# Design review: an antibody Fv against a DUF3253 domain-containing protein

Target, a DUF3253 domain-containing protein from Alphaproteobacteria: MSETIEDLVFRLASERGLGKTICPTEAAKAAAEQRGEEDWHGRLSDVRAAAVRLARRGKLAVYRKGKPVDPNNFKGIYRIGLPAPDAADETEPEAEAVITDAERSDGGDD

Starting Fv, with heavy (HC) and light (LC) chains each numbered sequentially: VH: QVQLQESGPGLVKPSQTLSLTCSFSGFSLNKYFVGVGWIRQPSGKGLEWLAHIYYEEDTDYNPSLKSRLTISKDTSKNQVSLKITSVTAADTAVYFCAHRNPLRLRKNYWGQGTLVTVSS VL: DIQMTQSTSSLSASVGDRVTITCRASQSINKHLNWYQQKPGKAVKLLIYYASYLASGVPSRFSGSGSGTDYTLTISSLQQEDFATYFCQQDSIIPVTFGQGTKLEIK

The two are predicted to dock like this:
């Protein structure tokens, strides 16, 4: 096998398509299977790190309860999916740092 | 309004290190939704991506050039720098920096470019 | 590496014409495809992102379509200010790669 966990996560989320998400468990199971590993739990942290790196690049987003969240400051159950290009720009944020920063830093920051 | 401007030496001798600086306003480097990258264009040729820097020190490099490239940032100066070691004539190009906002994929800002010539 | 091919290096067209520029990826990029406009003396401008969404401030005469490996940029009614070179770019896989560009010349 030659696919990194980051490439795998990106491919799985992209194949799921816009408006849908994958869970970290299914990505971890796929990663373990590609590597001939029986236990996928050890891959959950790698999947999380991959999701964070992909979100920093705008390739994917981390979702909680159906809403995008700050990939560097979230906890608990999450899903991974393509960013929602128009919705992310227009959606009102939750209390945590939400991916739509238009009201705080439209086009940039200080 | 986001603005970016490249600066560089203009002329560099072969085997030396090329240092480029992207100065900018209208955004902060310490946000997860900020990416700044370098792209070059040799005369009459296509665009070649070099590197990106993101949140904190998270970076991507073009694998074909990775051993010669270093991208870094200085948040206090609102600057991103690129170094290319061991330059040759093949590194002669117009160098652009560009800003990408992962939260607003519809916004992408480039500088106007700076010419760097590698010559004896 | 993903090679991006714009098979036409230049096009001539008249104001008012419908123009289509094509871009082919050497493997599927799942709509992670952007279009840029480059004019002499001006900063490069993003036109289309994620294959089909208009960037900020881009006139509605521009549109993008495609999936998999095949993508198009369409200008529905060409204007004089549309004289420029147009590049496609994929950001699905590192390294980020660009098409060679299509120069649009206005007759």
């Amino acid at each position: 096998m030659s696919e990194t966990i980051e490439d795998l996560v990106f491919r799985l989320a992209s194949e799921r398509g816009l408006g849908k998400t994958i869970c970290p468990t299914e990505a971890a199971k796929a990663a373990a299977e590609q590597r001939g590993e029986e236990d996928w739990h050890g891959r959950l942290s790698d999947v999380r790190a991959a999701a964070v790196r992909l979100a920093r690049r705008g390739k994917l987003a981390v979702y909680r309860k159906g809403k995008p969240v700050d990939p560097n400051n979230f906890k608990g159950i999450y899903r991974i999916g393509l960013p929602a290009p128009d919705a992310a720009d227009e959606t009102e944020p939750e209390a945590e740092a939400v991916i739509t920063d238009a009201e705080r830093s439209d086009g940039g920051d200080d | 309004q986001v603005q970016l401007q490249e600066s560089g030496p203009g002329l560099v001798k072969p085997s030396q290190t090329l240092s480029l600086t992207c100065s900018f306003s209208g955004f902060s480097l310490n946000k997860y939704f900020v990416g700044v990258g370098w792209i070059r264009q040799p005369s009459g040729k296509g665009l070649e991506w070099l590197a990106h820097i993101y949140y904190e020190e998270d970076t991507d490099y073009n694998p074909s050039l990775k051993s010669r490239l270093t991208i870094s940032k200085d948040t206090s100066k609102n600057q991103v720098s690129l170094k290319i070691t061991s330059v040759t004539a093949a590194d002669t190009a117009v160098y652009f920096c560009a800003h990408r906002n992962p939260l607003r994929l519809r916004k992408n800002y480039w500088g106007q470019g700076t010419l760097v010539t590698v010559s004896s | 590496d993903i090679q991006m091919t714009q098979s036409t290096s230049s096009l001539s067209a008249s104001v008012g014409d419908r123009v289509t520029i094509t871009c082919r990826a050497s493997q599927s990029i799942n709509k992670h495809l952007n279009w840029y406009q480059q004019k002499p003396g001006k900063a490069v401008k993003l036109l289309i992102y994620y294959a089909s969404y208009l960037a900020s401030g881009v006139p509605s005469r521009f549109s993008g379509s495609g999936s998999g490996t095949d993508y198009t940029l369409t200008i529905s009614s060409l204007q004089q200010e549309d004289f420029a070179t147009y590049f496609c770019q994929q950001d699905s896989i590192i390294p980020v790669t660009f098409g060679q560009g299509t120069k649009l010349e206005i007759k």

Every structure and binding outcome here was predicted by computation, and none was measured.

## 1. HC F27H

The short version for HC F27H: far worse predicted binding than the starting design, which remained the template, the best design so far. HC F27, in CDR-H1, had no consistent contact with the target, and the variant could not be placed reliably, so contacts did not explain the loss. A phenylalanine here often supports the loop from within, which a more polar histidine may have done poorly.

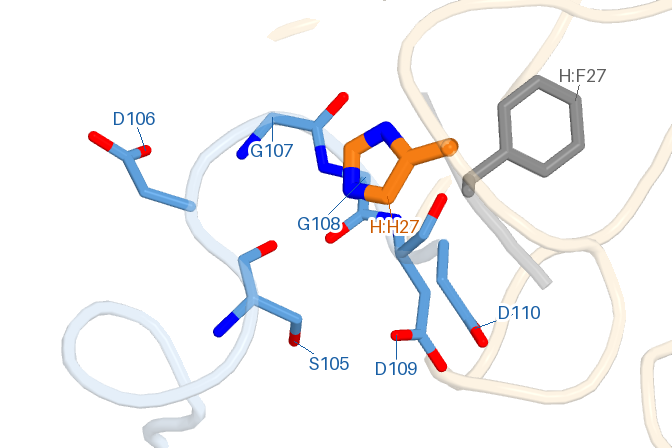
HC F27H overlaid on the template's pose near target S105 to D110, with the old side chain gray, the new one orange and target residues blue. Here and below, any dashes link polar atoms that lie close in one sampled model; some don't hold up in repeat predictions, and the text doesn't count them.

## 2. LC H32P

The LC H32P variant's predicted affinity was lower than the template's. In CDR-L1, the histidine had rested against target F10 and hydrogen-bonded to S14 on the same helix. No dependable pose emerged for the variant. Proline cannot form that side-chain bond and also restricts the backbone, either of which could have contributed.

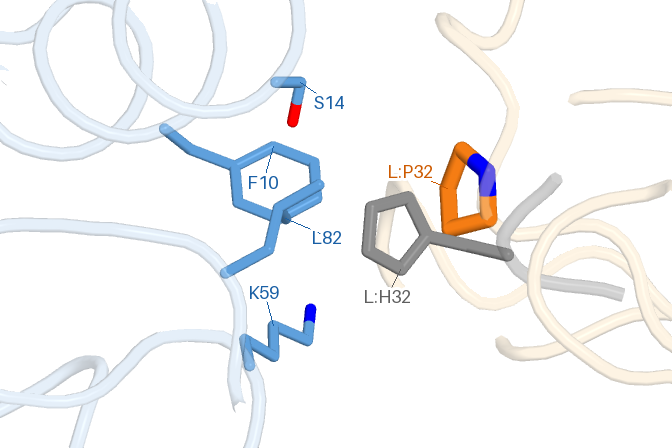
LC H32P with target F10, S14, K59 and L82.

## 3. HC D60W

Modelled binding with HC D60W worsened sharply. The CDR-H2 aspartate had formed a salt bridge with target R57, a helix residue. Tryptophan removed the negative charge and added a bulky ring, probably a poor exchange beside that arginine, though the variant's binding geometry remained uncertain.

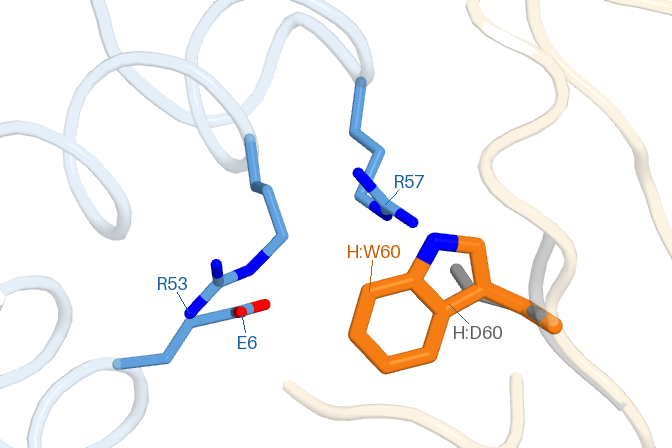
HC D60W overlaid on the template's pose, with target E6, R53 and R57.

## 4. HC D60G

With HC D60G engineered in, the target was predicted to find the Fv a looser partner. Glycine also removed the carboxylate that paired with target R57, and again no clear pose resulted. Since both a large and a minimal replacement fared badly, the lost charge was the likely common cause.

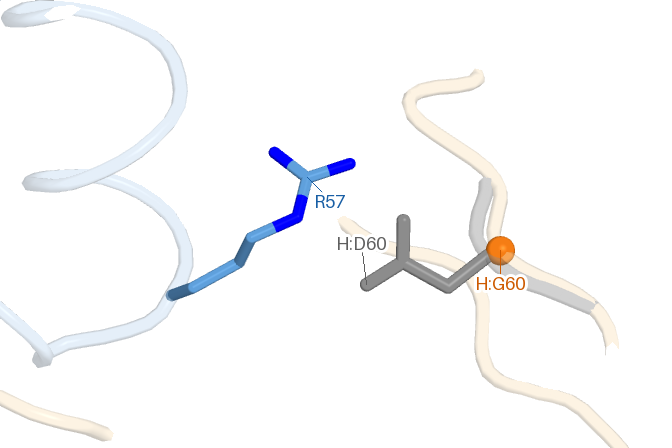
HC D60G overlaid on the template's pose, with target R57.

## 5. HC Y54V

HC Y54V yielded a binder expected to grip the target far less firmly than the template did. This CDR-H2 tyrosine had lain against target R57. An aromatic ring offers arginine a broad, flat surface that a short, branched valine probably could not supply. The variant's placement was too uncertain to show new contacts.

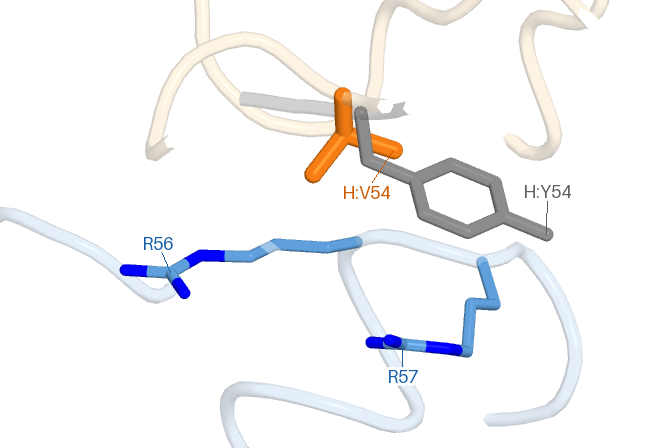
HC Y54V overlaid on the template's pose, with target R56 and R57.

## 6. LC Y53K

For the LC Y53K variant, computed binding deteriorated greatly. The CDR-L2 tyrosine had covered target loop residues P85 and D86, whereas the variant had no trustworthy pose. Lysine could in principle pair with the aspartate, but aromatic rings sit well against proline, and that packing seems to have mattered more.

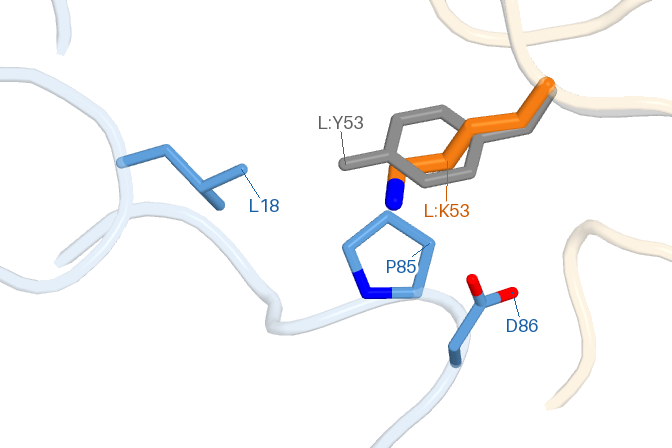
LC Y53K overlaid on the template's pose, with target L18, P85 and D86.

## 7. HC T59S

The short version for HC T59S: likely no change in predicted binding. Threonine and serine at this CDR-H2 position both only grazed target R57, suggesting that the methyl group contributed little. The pose moved and HC Y55 lost its contact with target R56, at no evident cost. The mutation was not kept.

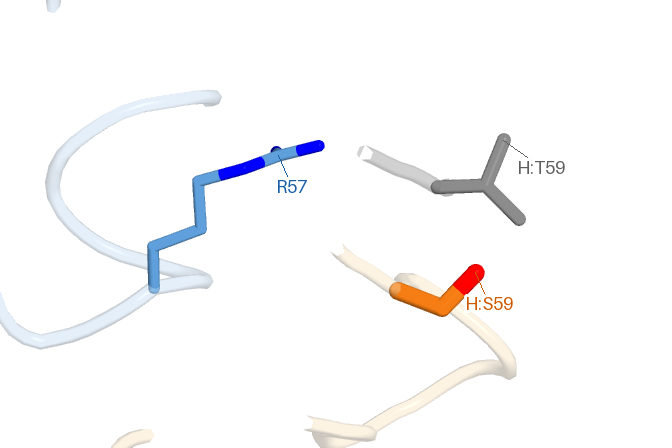
HC T59S with target R57.

## 8. LC N30S

Seemingly, the LC N30S variant's modelled affinity was about the same as the template's. The CDR-L1 asparagine had leaned on target S14, which the shorter serine hardly reached. The Fv shifted, again separating HC Y55 from target R56. The asparagine's contact therefore appeared to be worth little, and the starting design remained the template.

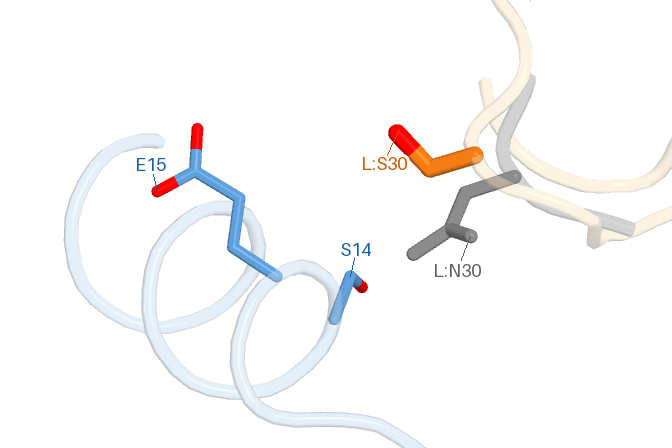
LC N30S with target S14 and E15.

## 9. LC N30Y

Predicted binding with LC N30Y improved greatly, and this variant became the template. Where asparagine had met only target S14, tyrosine lay along R11, S14 and E15. The large ring plausibly covered helix surface that neither asparagine nor serine could span.

The pose also changed. HC Y32 gained contact with target V69, and HC E56 settled against target R56 and hydrogen-bonded to N72, while HC Y55 left both of those residues. Some of the gain may have come from this rearrangement.

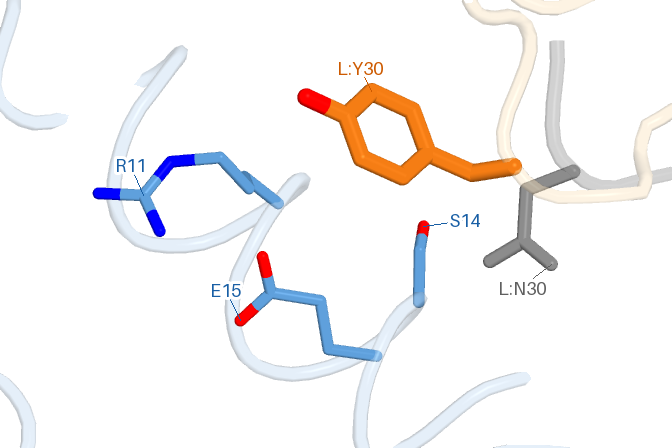
LC N30Y with target R11, S14 and E15.

## 10. HC Y54I

With HC Y54I built into the new template, the target was expected to find it a looser partner. Isoleucine still touched target R57, but the Fv moved, losing the packing of HC Y32 on target V69, HC E56 on target R56 and HC D58 on target R57. Together with the valine result, this suggested that a branched aliphatic side chain could not stand in for the tyrosine ring.

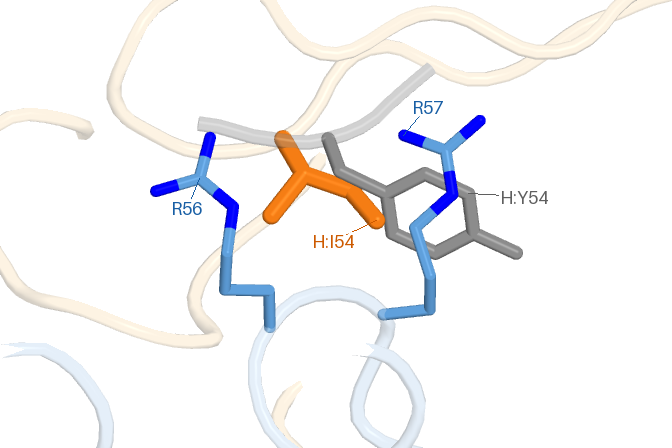
HC Y54I with target R56 and R57.

## 11. HC P102A

HC P102A yielded a binder predicted to grip about as firmly as the template. The CDR-H3 proline had contacted target G58 and P83, and alanine kept only G58. HC L105 replaced HC L103 against target P83, HC R100 gained a hydrogen bond to the target G58 backbone, and HC Y32 left target V69. These gains and losses may have cancelled out, and the proline stayed.

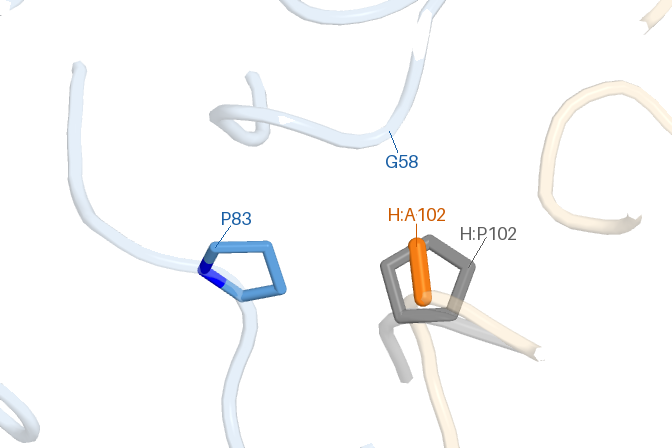
HC P102A with target G58 and P83.

## 12. HC Y32S

For the HC Y32S variant, predicted binding deteriorated. The CDR-H1 tyrosine had spread across target V69, D70, P71 and P93 and hydrogen-bonded to the V69 backbone. Serine offered just a hydrogen bond to target D70. As the pose shifted, HC P102 and HC L103 lost target P83, and LC H32 lost target L82. A small polar contact apparently could not replace the ring's broad coverage.

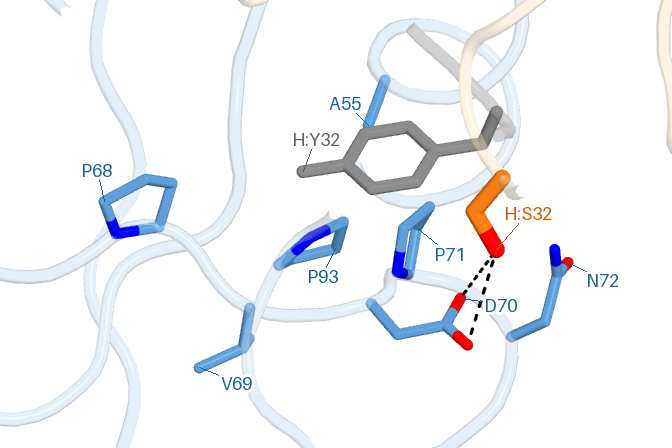
HC Y32S with target A55, P68 to N72, and P93.

## 13. LC Y50H

The short version for LC Y50H: essentially no change in computed binding. The CDR-L2 tyrosine had touched target L18 and L82, while histidine, in an altered pose, kept only L18. The smaller ring seemed sufficient here, but it brought no advantage and was not carried forward.

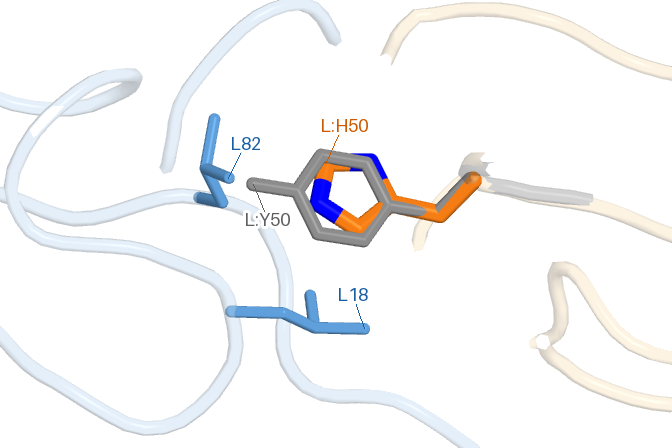
LC Y50H with target L18 and L82, the template overlaid on the variant's pose.

## 14. HC F33A

The HC F33A variant's predicted affinity was higher than the template's, and the mutation was kept alongside LC N30Y. The CDR-H1 phenylalanine had rested on target P93, whereas alanine made a backbone-to-backbone hydrogen bond with target R56. Removing the ring may have let the main chain approach the helix. In the shifted pose HC E56 gained packing against target N72, although HC Y32 left target V69, and HC P102 and HC L103 left target P83.

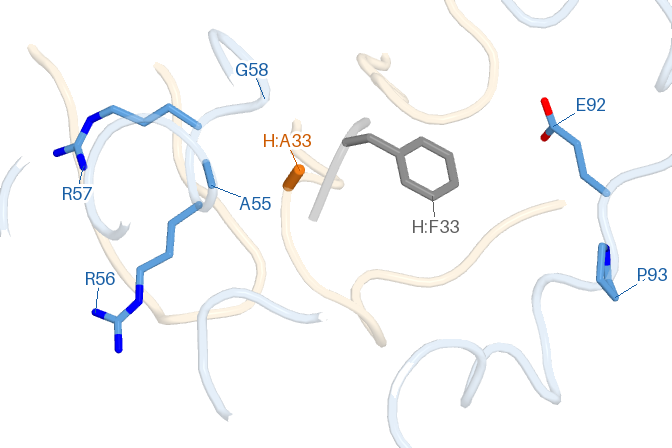
HC F33A with target A55 to G58, E92 and P93.

## 15. LC S92Y

Modelled binding with LC S92Y improved, and this mutation was also kept. In the template, the CDR-L3 serine had made only a hydrogen bond through its backbone to target K59. Tyrosine preserved that bond and added packing against target F10. With no contacts changing elsewhere, this pairing of aromatic side chains was the likely source of the gain.

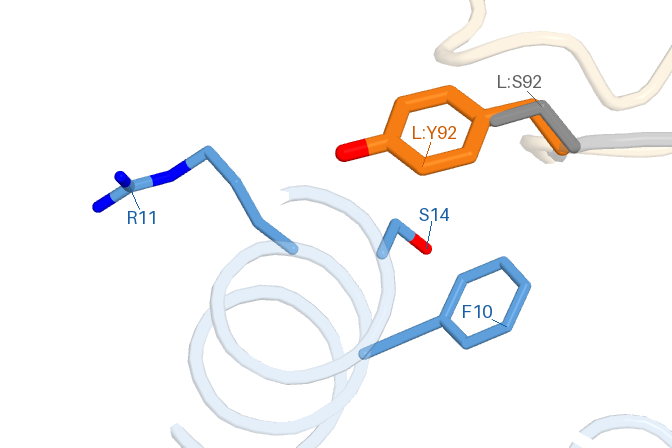
LC S92Y with target F10, R11 and S14.

## The best design

LC N30Y + HC F33A + LC S92Y was the best design overall, with a confidently modelled interface and far better predicted binding than the start.

Final sequence: VH: QVQLQESGPGLVKPSQTLSLTCSFSGFSLNKYAVGVGWIRQPSGKGLEWLAHIYYEEDTDYNPSLKSRLTISKDTSKNQVSLKITSVTAADTAVYFCAHRNPLRLRKNYWGQGTLVTVSS VL: DIQMTQSTSSLSASVGDRVTITCRASQSIYKHLNWYQQKPGKAVKLLIYYASYLASGVPSRFSGSGSGTDYTLTISSLQQEDFATYFCQQDYIIPVTFGQGTKLEIK

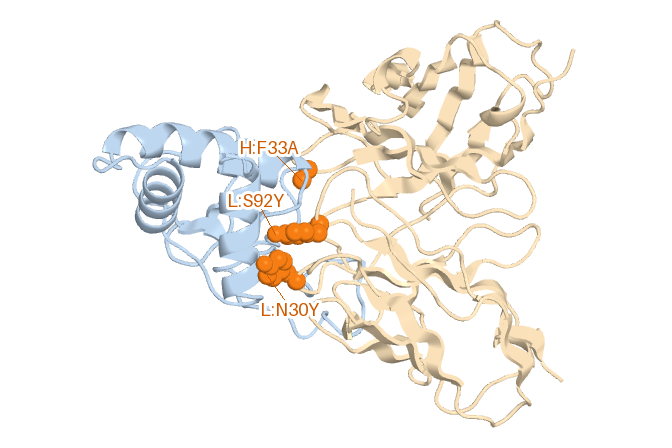
The whole final complex, with the target pale blue, the binder pale orange and the side chains of LC N30Y + HC F33A + LC S92Y as orange spheres.

## What this target wants from a binder

The predictions favored aromatic side chains along the target helix from F10 to E15: tyrosines at LC 30 and LC 92, with LC H32 hydrogen-bonding to target S14. Around target R56 and R57, they favored aspartate at HC 60 and tyrosine at HC 54, accompanied by the acidic HC E56 and HC D58, which were never varied. A small residue was preferred at HC 33, where the backbone made the contact. On the target's loops, tyrosine was favored at HC 32, against D70 and P71, and at LC 53, against P85.

HC 59, HC 102 and LC 50 each tolerated the one smaller residue tried. The predictions argued against histidine at HC 27, proline at LC 32, removing the charge at HC 60, and trading the tyrosines at HC 32, HC 54 and LC 53 for small polar, branched aliphatic and positively charged side chains, respectively.